Minibinder design against the bacterial UPF0225 protein GA0111570_10494

Target sequence: MTPDFCPCQSGRTYDDCCGPLLAGARTATTAEELMRSRYTAFARGDADHLLRTWAPATRPEPLDLDDGLAWRRLQVLETTAGGPGDEEGWVRFIAHYRSGTDRGTLSEHSHFVRLRGSWYYLDGEIG

Starting binder sequence: MSEEEYREFLRRLLERAKESMERMREIMQNFLDNNFFDDDDDDDDDDDDDGLGGGGSARRMYAMYRRMYQQKESMVRYFERELQ

Predicted starting complex, target first:
Amino acid sequence: MTPDFCPCQSGRTYDDCCGPLLAGARTATTAEELMRSRYTAFARGDADHLLRTWAPATRPEPLDLDDGLAWRRLQVLETTAGGPGDEEGWVRFIAHYRSGTDRGTLSEHSHFVRLRGSWYYLDGEIG
Amino acid sequence: MSEEEYREFLRRLLERAKESMERMREIMQNFLDNNFFDDDDDDDDDDDDDGLGGGGSARRMYAMYRRMYQQKESMVRYFERELQ
Repeated sequence: MTPDFCPCQSGRTYDDCCGPLLAGARTATTAEELMRSRYTAFARGDADHLLRTWAPATRPEPLDLDDGLAWRRLQVLETTAGGPGDEEGWVRFIAHYRSGTDRGTLSEHSHFVRLRGSWYYLDGEIG
Repeated sequence: MSEEEYREFLRRLLERAKESMERMREIMQNFLDNNFFDDDDDDDDDDDDDGLGGGGSARRMYAMYRRMYQQKESMVRYFERELQ
């Protein structure tokens, strides 16, 4: 029986990786864990998870996920801080997508903050 | 985290957002100073389309930095309100 691997490509199954976070059964303990769950939410079109984990200071209104992009692969390149005891963290990643017949990448250095015990996406630098 | 520690954390985020805004403003000014919006008199095409002036890639980069600046501005306002 082949495991149902998580879309975020952590190497773990969905149920052992992003699933509980998207279901709301638990919250992320690290910035990387949150980032991977947000990627999975983008890939699955889960706007509720994205909005819940967006810092209020930068939360979009509205969030448009119907952009024709199919997210195919995630590469986490680097993390800085963002551990269980930290209040900030950064994650540099490349996400690969298809748009119709075209392929593309999004490269971002994302900044996460812990506000009153919960991790949130604050902003990111594209590059 | 105590309320005092939380407020100090927000102050640090606020100060870094302000610094980022200043850096973005400088980057945008550099685009303007290097004349990437120079006059474009190259209009020898008979189409009715809206020909862009030179530096289309530079215009997109400028627009990107402007949006990032606006996001930082919103962050600053939010944090200042939270700290009052």

All structures and binding outcomes here come from computation, and none is an experimental measurement.

Variant 1. The starting design is the first baseline, and it receives L to V at position 13 and K to L at position 72. In the first helix, L13 rests against target V113; in the second, K72 forms a salt bridge with target D123. The variant is predicted to bind much more weakly and is dropped. It cannot be placed reliably on the target. Valine shortens a hydrophobic side chain and leucine removes a charge, so either could be responsible.

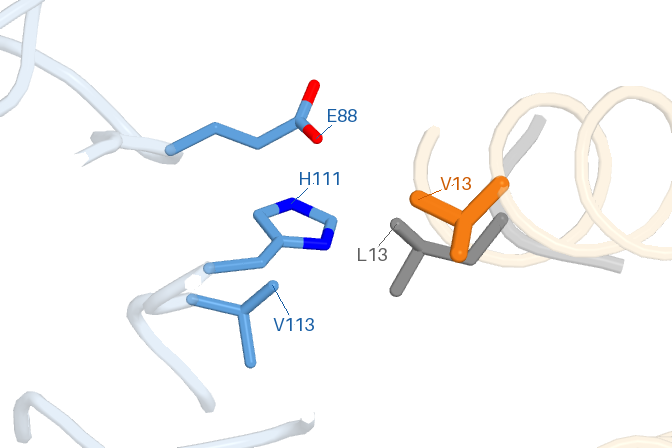
L to V at position 13 near target E88, H111 and V113, overlaid on the baseline pose, with the old side chain gray, the new one orange and target residues blue. These views use one predicted model apiece and draw its polar contacts as dashes; the text follows the consensus of the predictions, so the two can differ.

Variant 2. The mutation is F to Y at position 9, where the first-helix phenylalanine lies against target E87, E88 and V113. This is computed to be strongly unfavorable, and F9 stays. No dependable binding arrangement emerges. Tyrosine adds only a hydroxyl, so the site may lack room for a longer side chain.

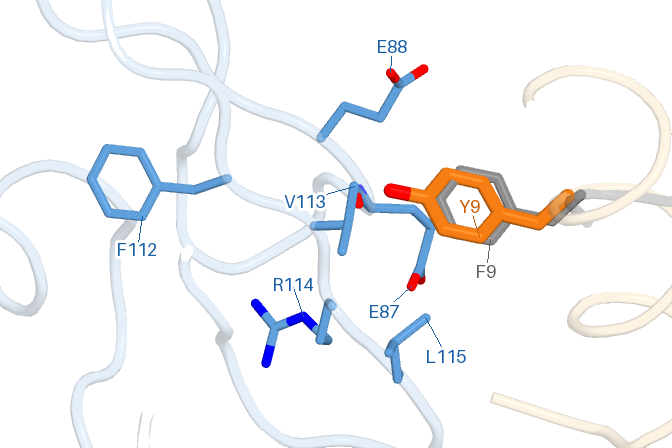
F to Y at position 9, overlaid on the baseline pose, with target E87, E88 and F112 through L115.

Variant 3. F to M at position 9 replaces the same ring, which touches target E87, E88 and V113. The result is a poorer predicted binder and is set aside. Its placement is again uncertain. Methionine is hydrophobic but flexible, and may not reproduce the fit of a flat ring.

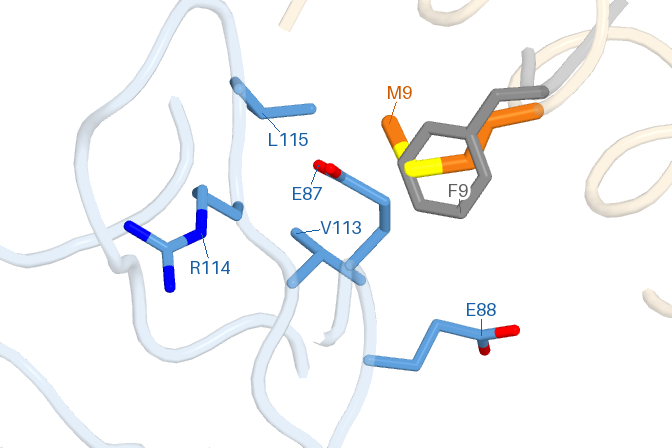
F to M at position 9, overlaid on the baseline pose, with target E87, E88 and V113 through L115.

Variant 4. R to F at position 16 alters a first-helix residue that forms a salt bridge with target E88. The variant is predicted to bind far more weakly, leaving the baseline unchanged. The model finds no convincing complex. Phenylalanine can neither pair with a charge nor donate a side-chain hydrogen bond, which probably suits this acidic spot badly.

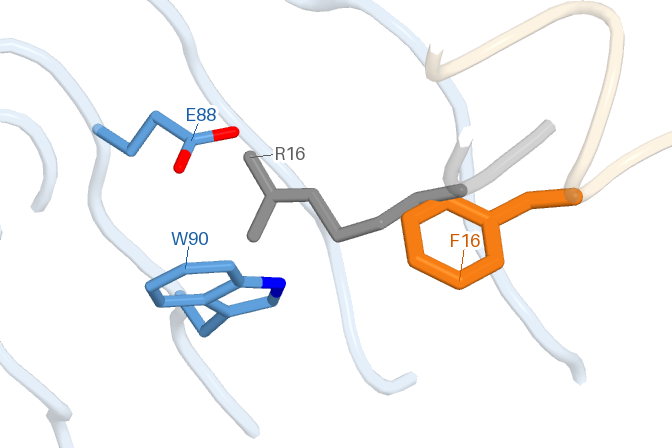
R to F at position 16, with target E88 and W90.

Variant 5. The mutation is M to Q at position 1, in the loop at the binder's N terminus, where methionine touches target E87. The variant is predicted to bind more tightly and becomes the baseline. Q1 hydrogen-bonds to the backbone of target R116, and binder R12 gains a salt bridge with target E87. An amide probably suits these polar loops better than methionine does, and the gain may come partly through R12.

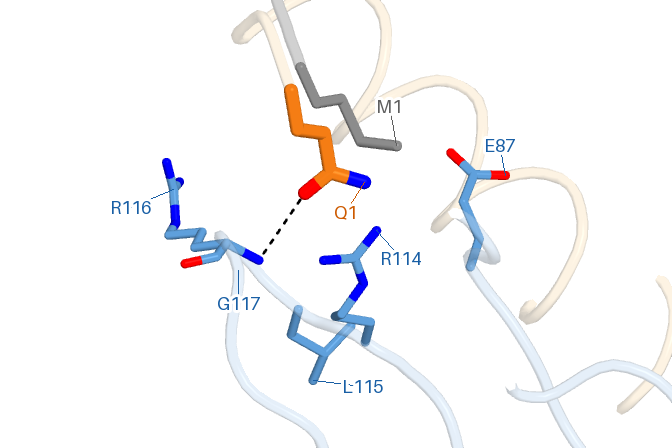
M to Q at position 1, with target E87 and R114 through G117.

Variant 6. E to S at position 3 changes a glutamate near the start of the first helix that pairs with target R116. This is computed to be highly unfavorable, so E3 is retained. The binder has no well-defined position on the target. Serine is short and neutral, and losing the salt bridge plausibly frees this end of the helix.

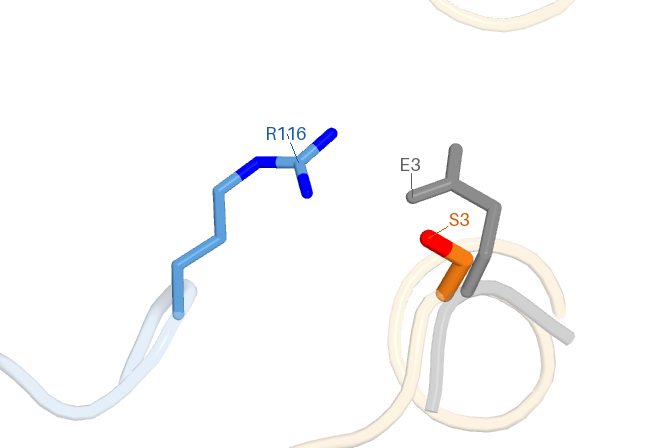
E to S at position 3, overlaid on the baseline pose, with target R116.

Variant 7. F to Y at position 79 modifies a second-helix ring that sits against target A57. The variant is a poorer predicted binder and is not kept. Y79 still touches A57, so the contacts do not explain the decline. One possibility is that the hydroxyl is partly shielded from water without finding a partner.

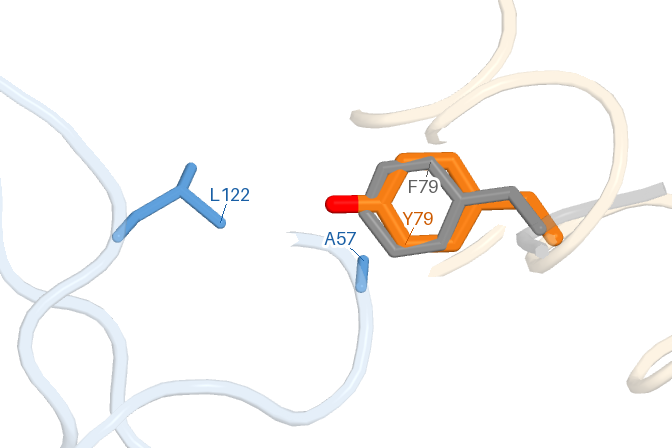
F to Y at position 79, with target A57 and L122.

Variant 8. The mutation is R to Y at position 16, whose arginine is paired with target E88. This is computed to be favorable, and Y16 joins Q1 in the baseline. The tyrosine lies against target H111 and D123 and hydrogen-bonds to D123, while binder Q1 gains a hydrogen bond to target E87. Given the result with phenylalanine, the hydroxyl is probably important, although that comparison spans different baselines. Both arginine and tyrosine can reach an acidic partner and donate a hydrogen bond.

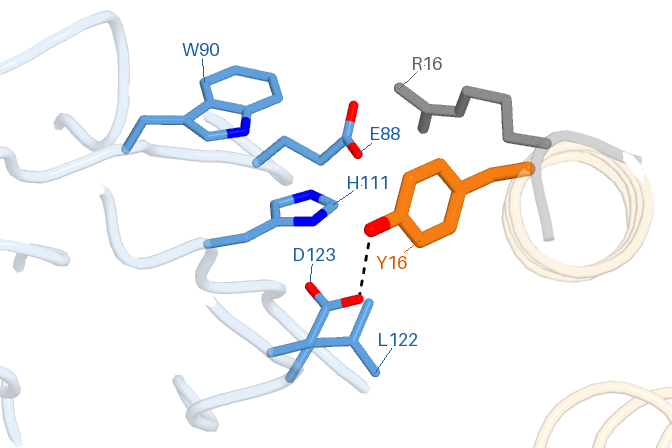
R to Y at position 16, with target E88, W90, H111, L122 and D123.

Variant 9. E to M at position 3 comes together with F to W at position 79. Binder E3 forms a salt bridge with target R116, and F79 touches target A57. The pair is predicted to bind much more weakly, and neither is carried forward. No reliable complex is obtained. Methionine cannot keep the charge pair and tryptophan may be too bulky, but their effects cannot be separated.

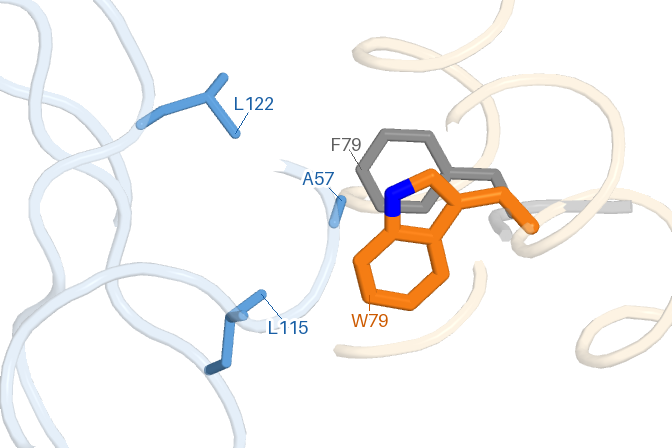
F to W at position 79, overlaid on the baseline pose, with target A57, L115 and L122.

Variant 10. The mutations are E to K at position 3, the partner of target R116, and F to Y at position 79, beside target A57. The variant is a far poorer predicted binder and is discarded. K3 makes no lasting contact with the target, Y79 stays against A57, and binder Y6 loses touch with target L115. Y79 alone gave a smaller predicted loss on the previous baseline, so lysine probably adds to it by placing a positive charge near R116.

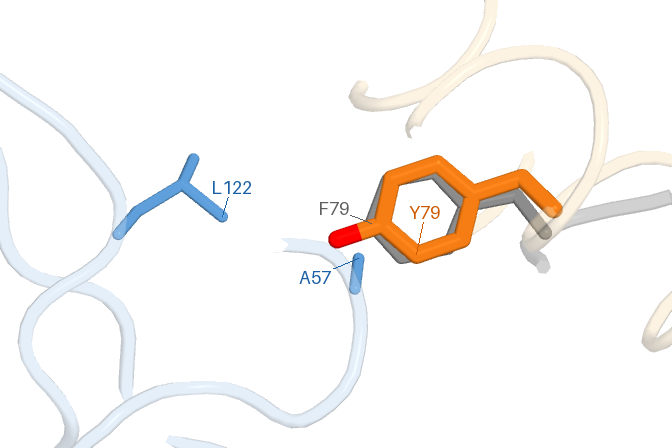
F to Y at position 79, with target A57 and L122.

Variant 11. Y to I at position 78 replaces a second-helix ring that covers target P56 and A57. This is computed to be very unfavorable, and the baseline keeps Y78. The binder's placement becomes uncertain. Aromatic rings often stack well on proline, and the shorter, branched isoleucine probably cannot cover the same surface.

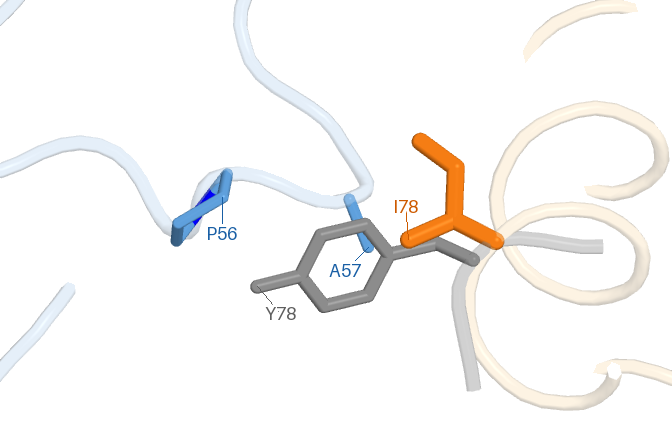
Y to I at position 78, with target P56 and A57.

Variant 12. Y to L at position 16 changes the tyrosine that lies against target H111 and hydrogen-bonds to target D123. The variant is predicted to bind far more weakly and is not adopted. L16 only grazes target E88, and the contacts with H111 and D123 are gone. As with phenylalanine, a purely hydrophobic side chain seems to offer these polar residues too little.

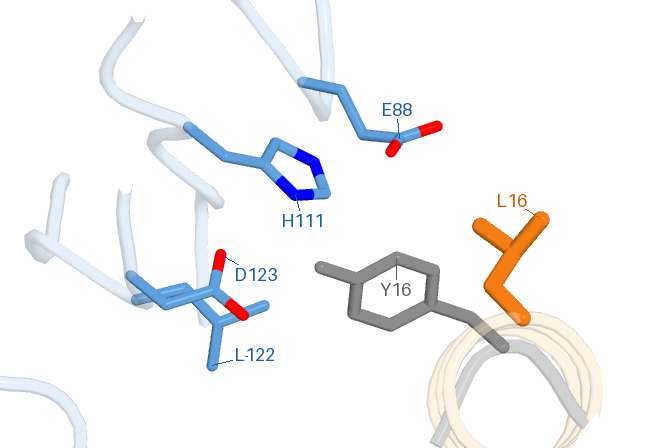
Y to L at position 16, with target E88, H111, L122 and D123.

Variant 13. F to H at position 9 is combined with Y to L at position 78. In the current baseline, F9 touches target E87, E88, V113 and L115, while Y78 covers target P56 and A57. The combination is a much poorer predicted binder and is dropped. It settles into no trustworthy arrangement. Leucine may share the shortcoming of isoleucine at position 78, but this variant does not separate it from the histidine.

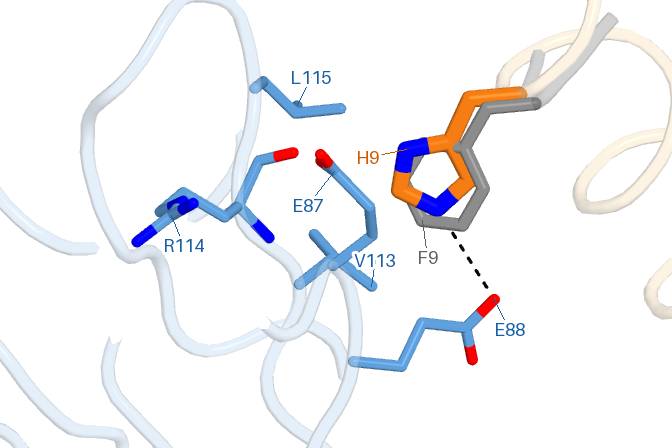
F to H at position 9, with target E87, E88 and V113 through L115.

Variant 14. The mutation is Y to W at position 6, where the first helix meets target L115 and R116. It is computed to be strongly unfavorable, so Y6 remains. W6 touches the same residues, but binder F9 loses contact with target L115, while binder R12 gains a salt bridge with target E88. The larger ring may disturb the packing around it, although these changes do not clearly account for so large a drop.

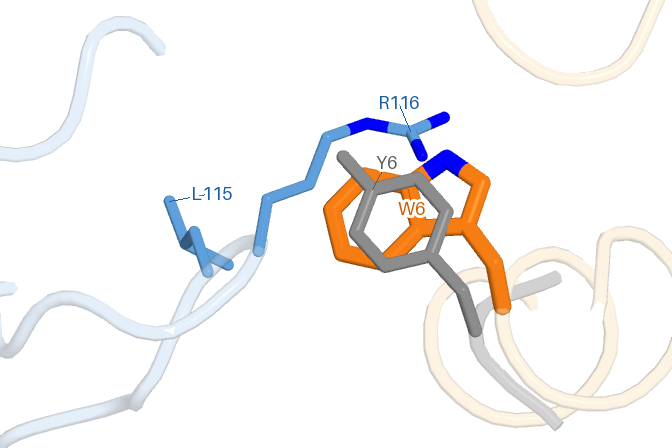
Y to W at position 6, with target L115 and R116.

Variant 15. K to D at position 72 reverses the charge of the residue paired with target D123. The variant is predicted to bind much more weakly, and K72 is kept. D72 has no persistent partner on the target, though binder S74 gains a hydrogen bond to the backbone of target A57. That bond apparently cannot offset the lost salt bridge and the likely repulsion between aspartates.

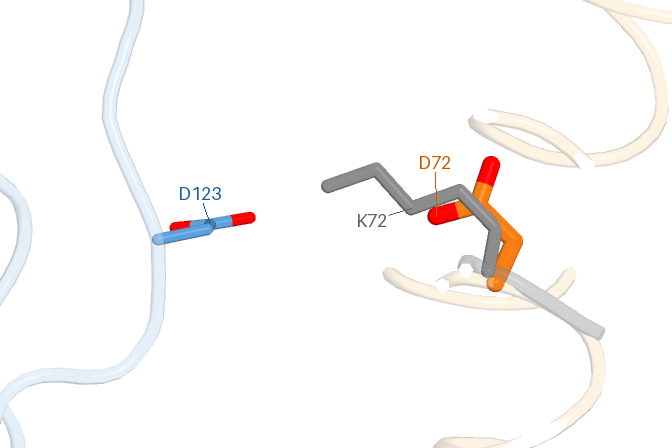
K to D at position 72, with target D123.

Variant 16. Y to N at position 78 again replaces the ring over target P56 and A57. This gives a far poorer predicted binder, and the baseline stands.  N78 only brushes A57, and the binder shifts on the target. Binder S20 now hydrogen-bonds to target E125, binder I27 touches target I126, and binder S57 touches target D102. Meanwhile, binder Q1 loses its bond to target E87, and binder E3 and Y6 separate from target R116. The tyrosine therefore seems to help hold the whole binder in place.

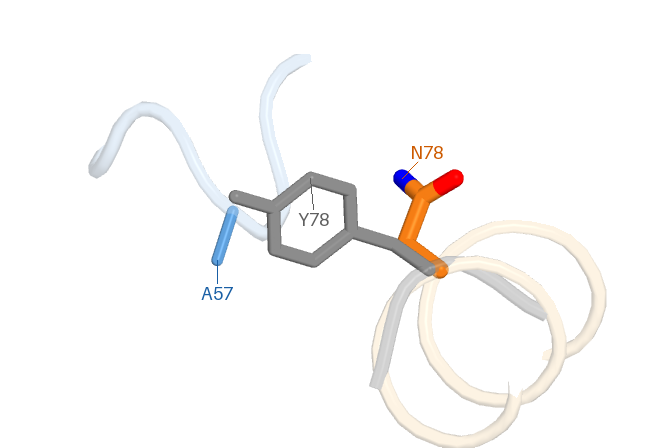
Y to N at position 78, with the baseline binder overlaid on the variant's pose and target A57 shown.

Variant 17. The mutations are Y to A at position 6 and Y to S at position 16. Binder Y6 rests on target L115 and R116, while Y16 touches target H111 and hydrogen-bonds to target D123. Together they are computed to be highly unfavorable, and both are discarded. No credible complex is found. Each removes a large ring, and serine's hydroxyl probably cannot reach D123, but each mutation's share is unknown.

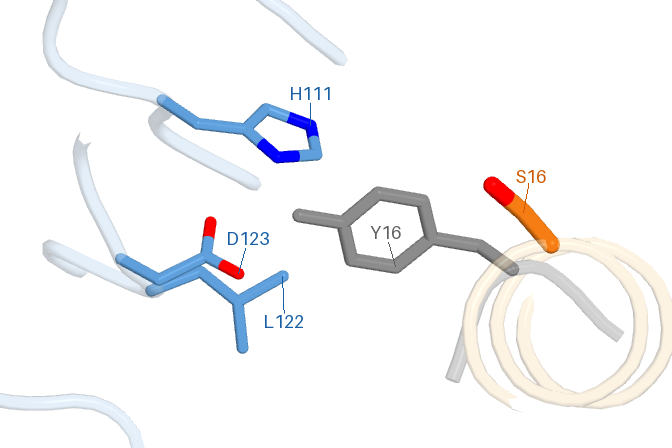
Y to S at position 16, overlaid on the baseline pose, with target H111, L122 and D123.

Variant 18. F to H at position 9 is paired with M to F at position 68. Binder F9 touches target E87, E88, V113 and L115, whereas M68, in the second helix, has no consistent contact with the target. The variant is predicted to bind more tightly and becomes the baseline. H9 lies against E87 and hydrogen-bonds to E88, giving up V113 and L115, while F68 also makes no regular contact. A compact polar ring may suit the glutamates, but F68 could act indirectly, so neither mutation can take the credit alone. The result also points toward L78 as the likelier problem in variant 13.

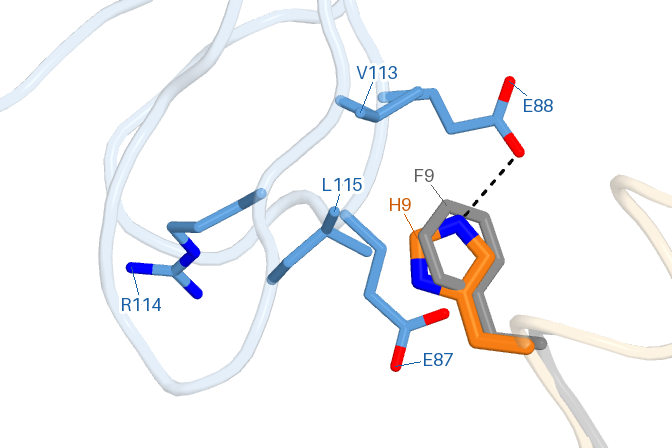
F to H at position 9, with target E87, E88 and V113 through L115.

Variant 18 is the best design overall, carrying Q1, H9, Y16 and F68. It is predicted to bind far more tightly than the starting design, and its interface is modelled with confidence.

Final binder sequence: QSEEEYREHLRRLLEYAKESMERMREIMQNFLDNNFFDDDDDDDDDDDDDGLGGGGSARRMYAMYRRFYQQKESMVRYFERELQ

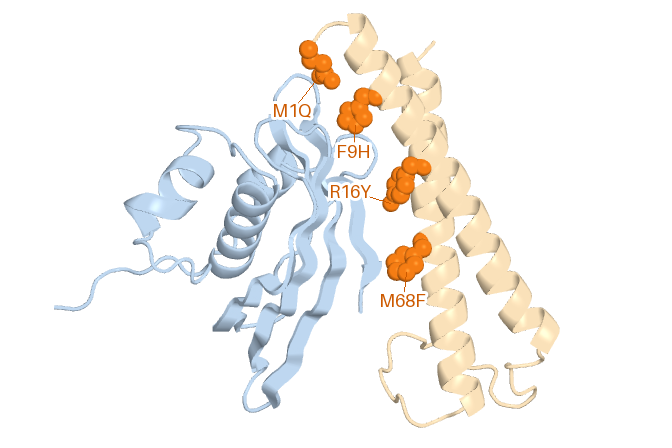
The final complex, with the target pale blue, the binder pale orange and side chains that differ from the start as orange spheres.

Along the binder's N terminus and first helix, the predictions favor side chains that meet the target's polar groups. Glutamine at position 1 reaches the backbone of target R116, glutamate at 3 pairs with its side chain, and arginine at 12 pairs with target E87. Position 16 does best with tyrosine, which offers a ring to target H111 and a hydroxyl to target D123. Position 9 appears to want a compact ring, either phenylalanine or histidine, the latter favored only in company with F68. Tyrosine at 6 covers target L115 and R116, and leucine at 13, never changed alone, covers target V113.

On the second helix, the predictions favor lysine at position 72 opposite target D123, tyrosine at 78 over target P56 and A57, and phenylalanine at 79 against A57. Binder Q71 touches target T58, and binder M75 touches target A57, T58 and L122, though neither was varied.

The predictions argue against removing or reversing the charges at positions 3 and 72, putting a purely hydrophobic residue at 16, or giving up the ring at 9 or 78. They also disfavor enlarging the rings at 6, 9 and 79, even by a hydroxyl at 9 or 79.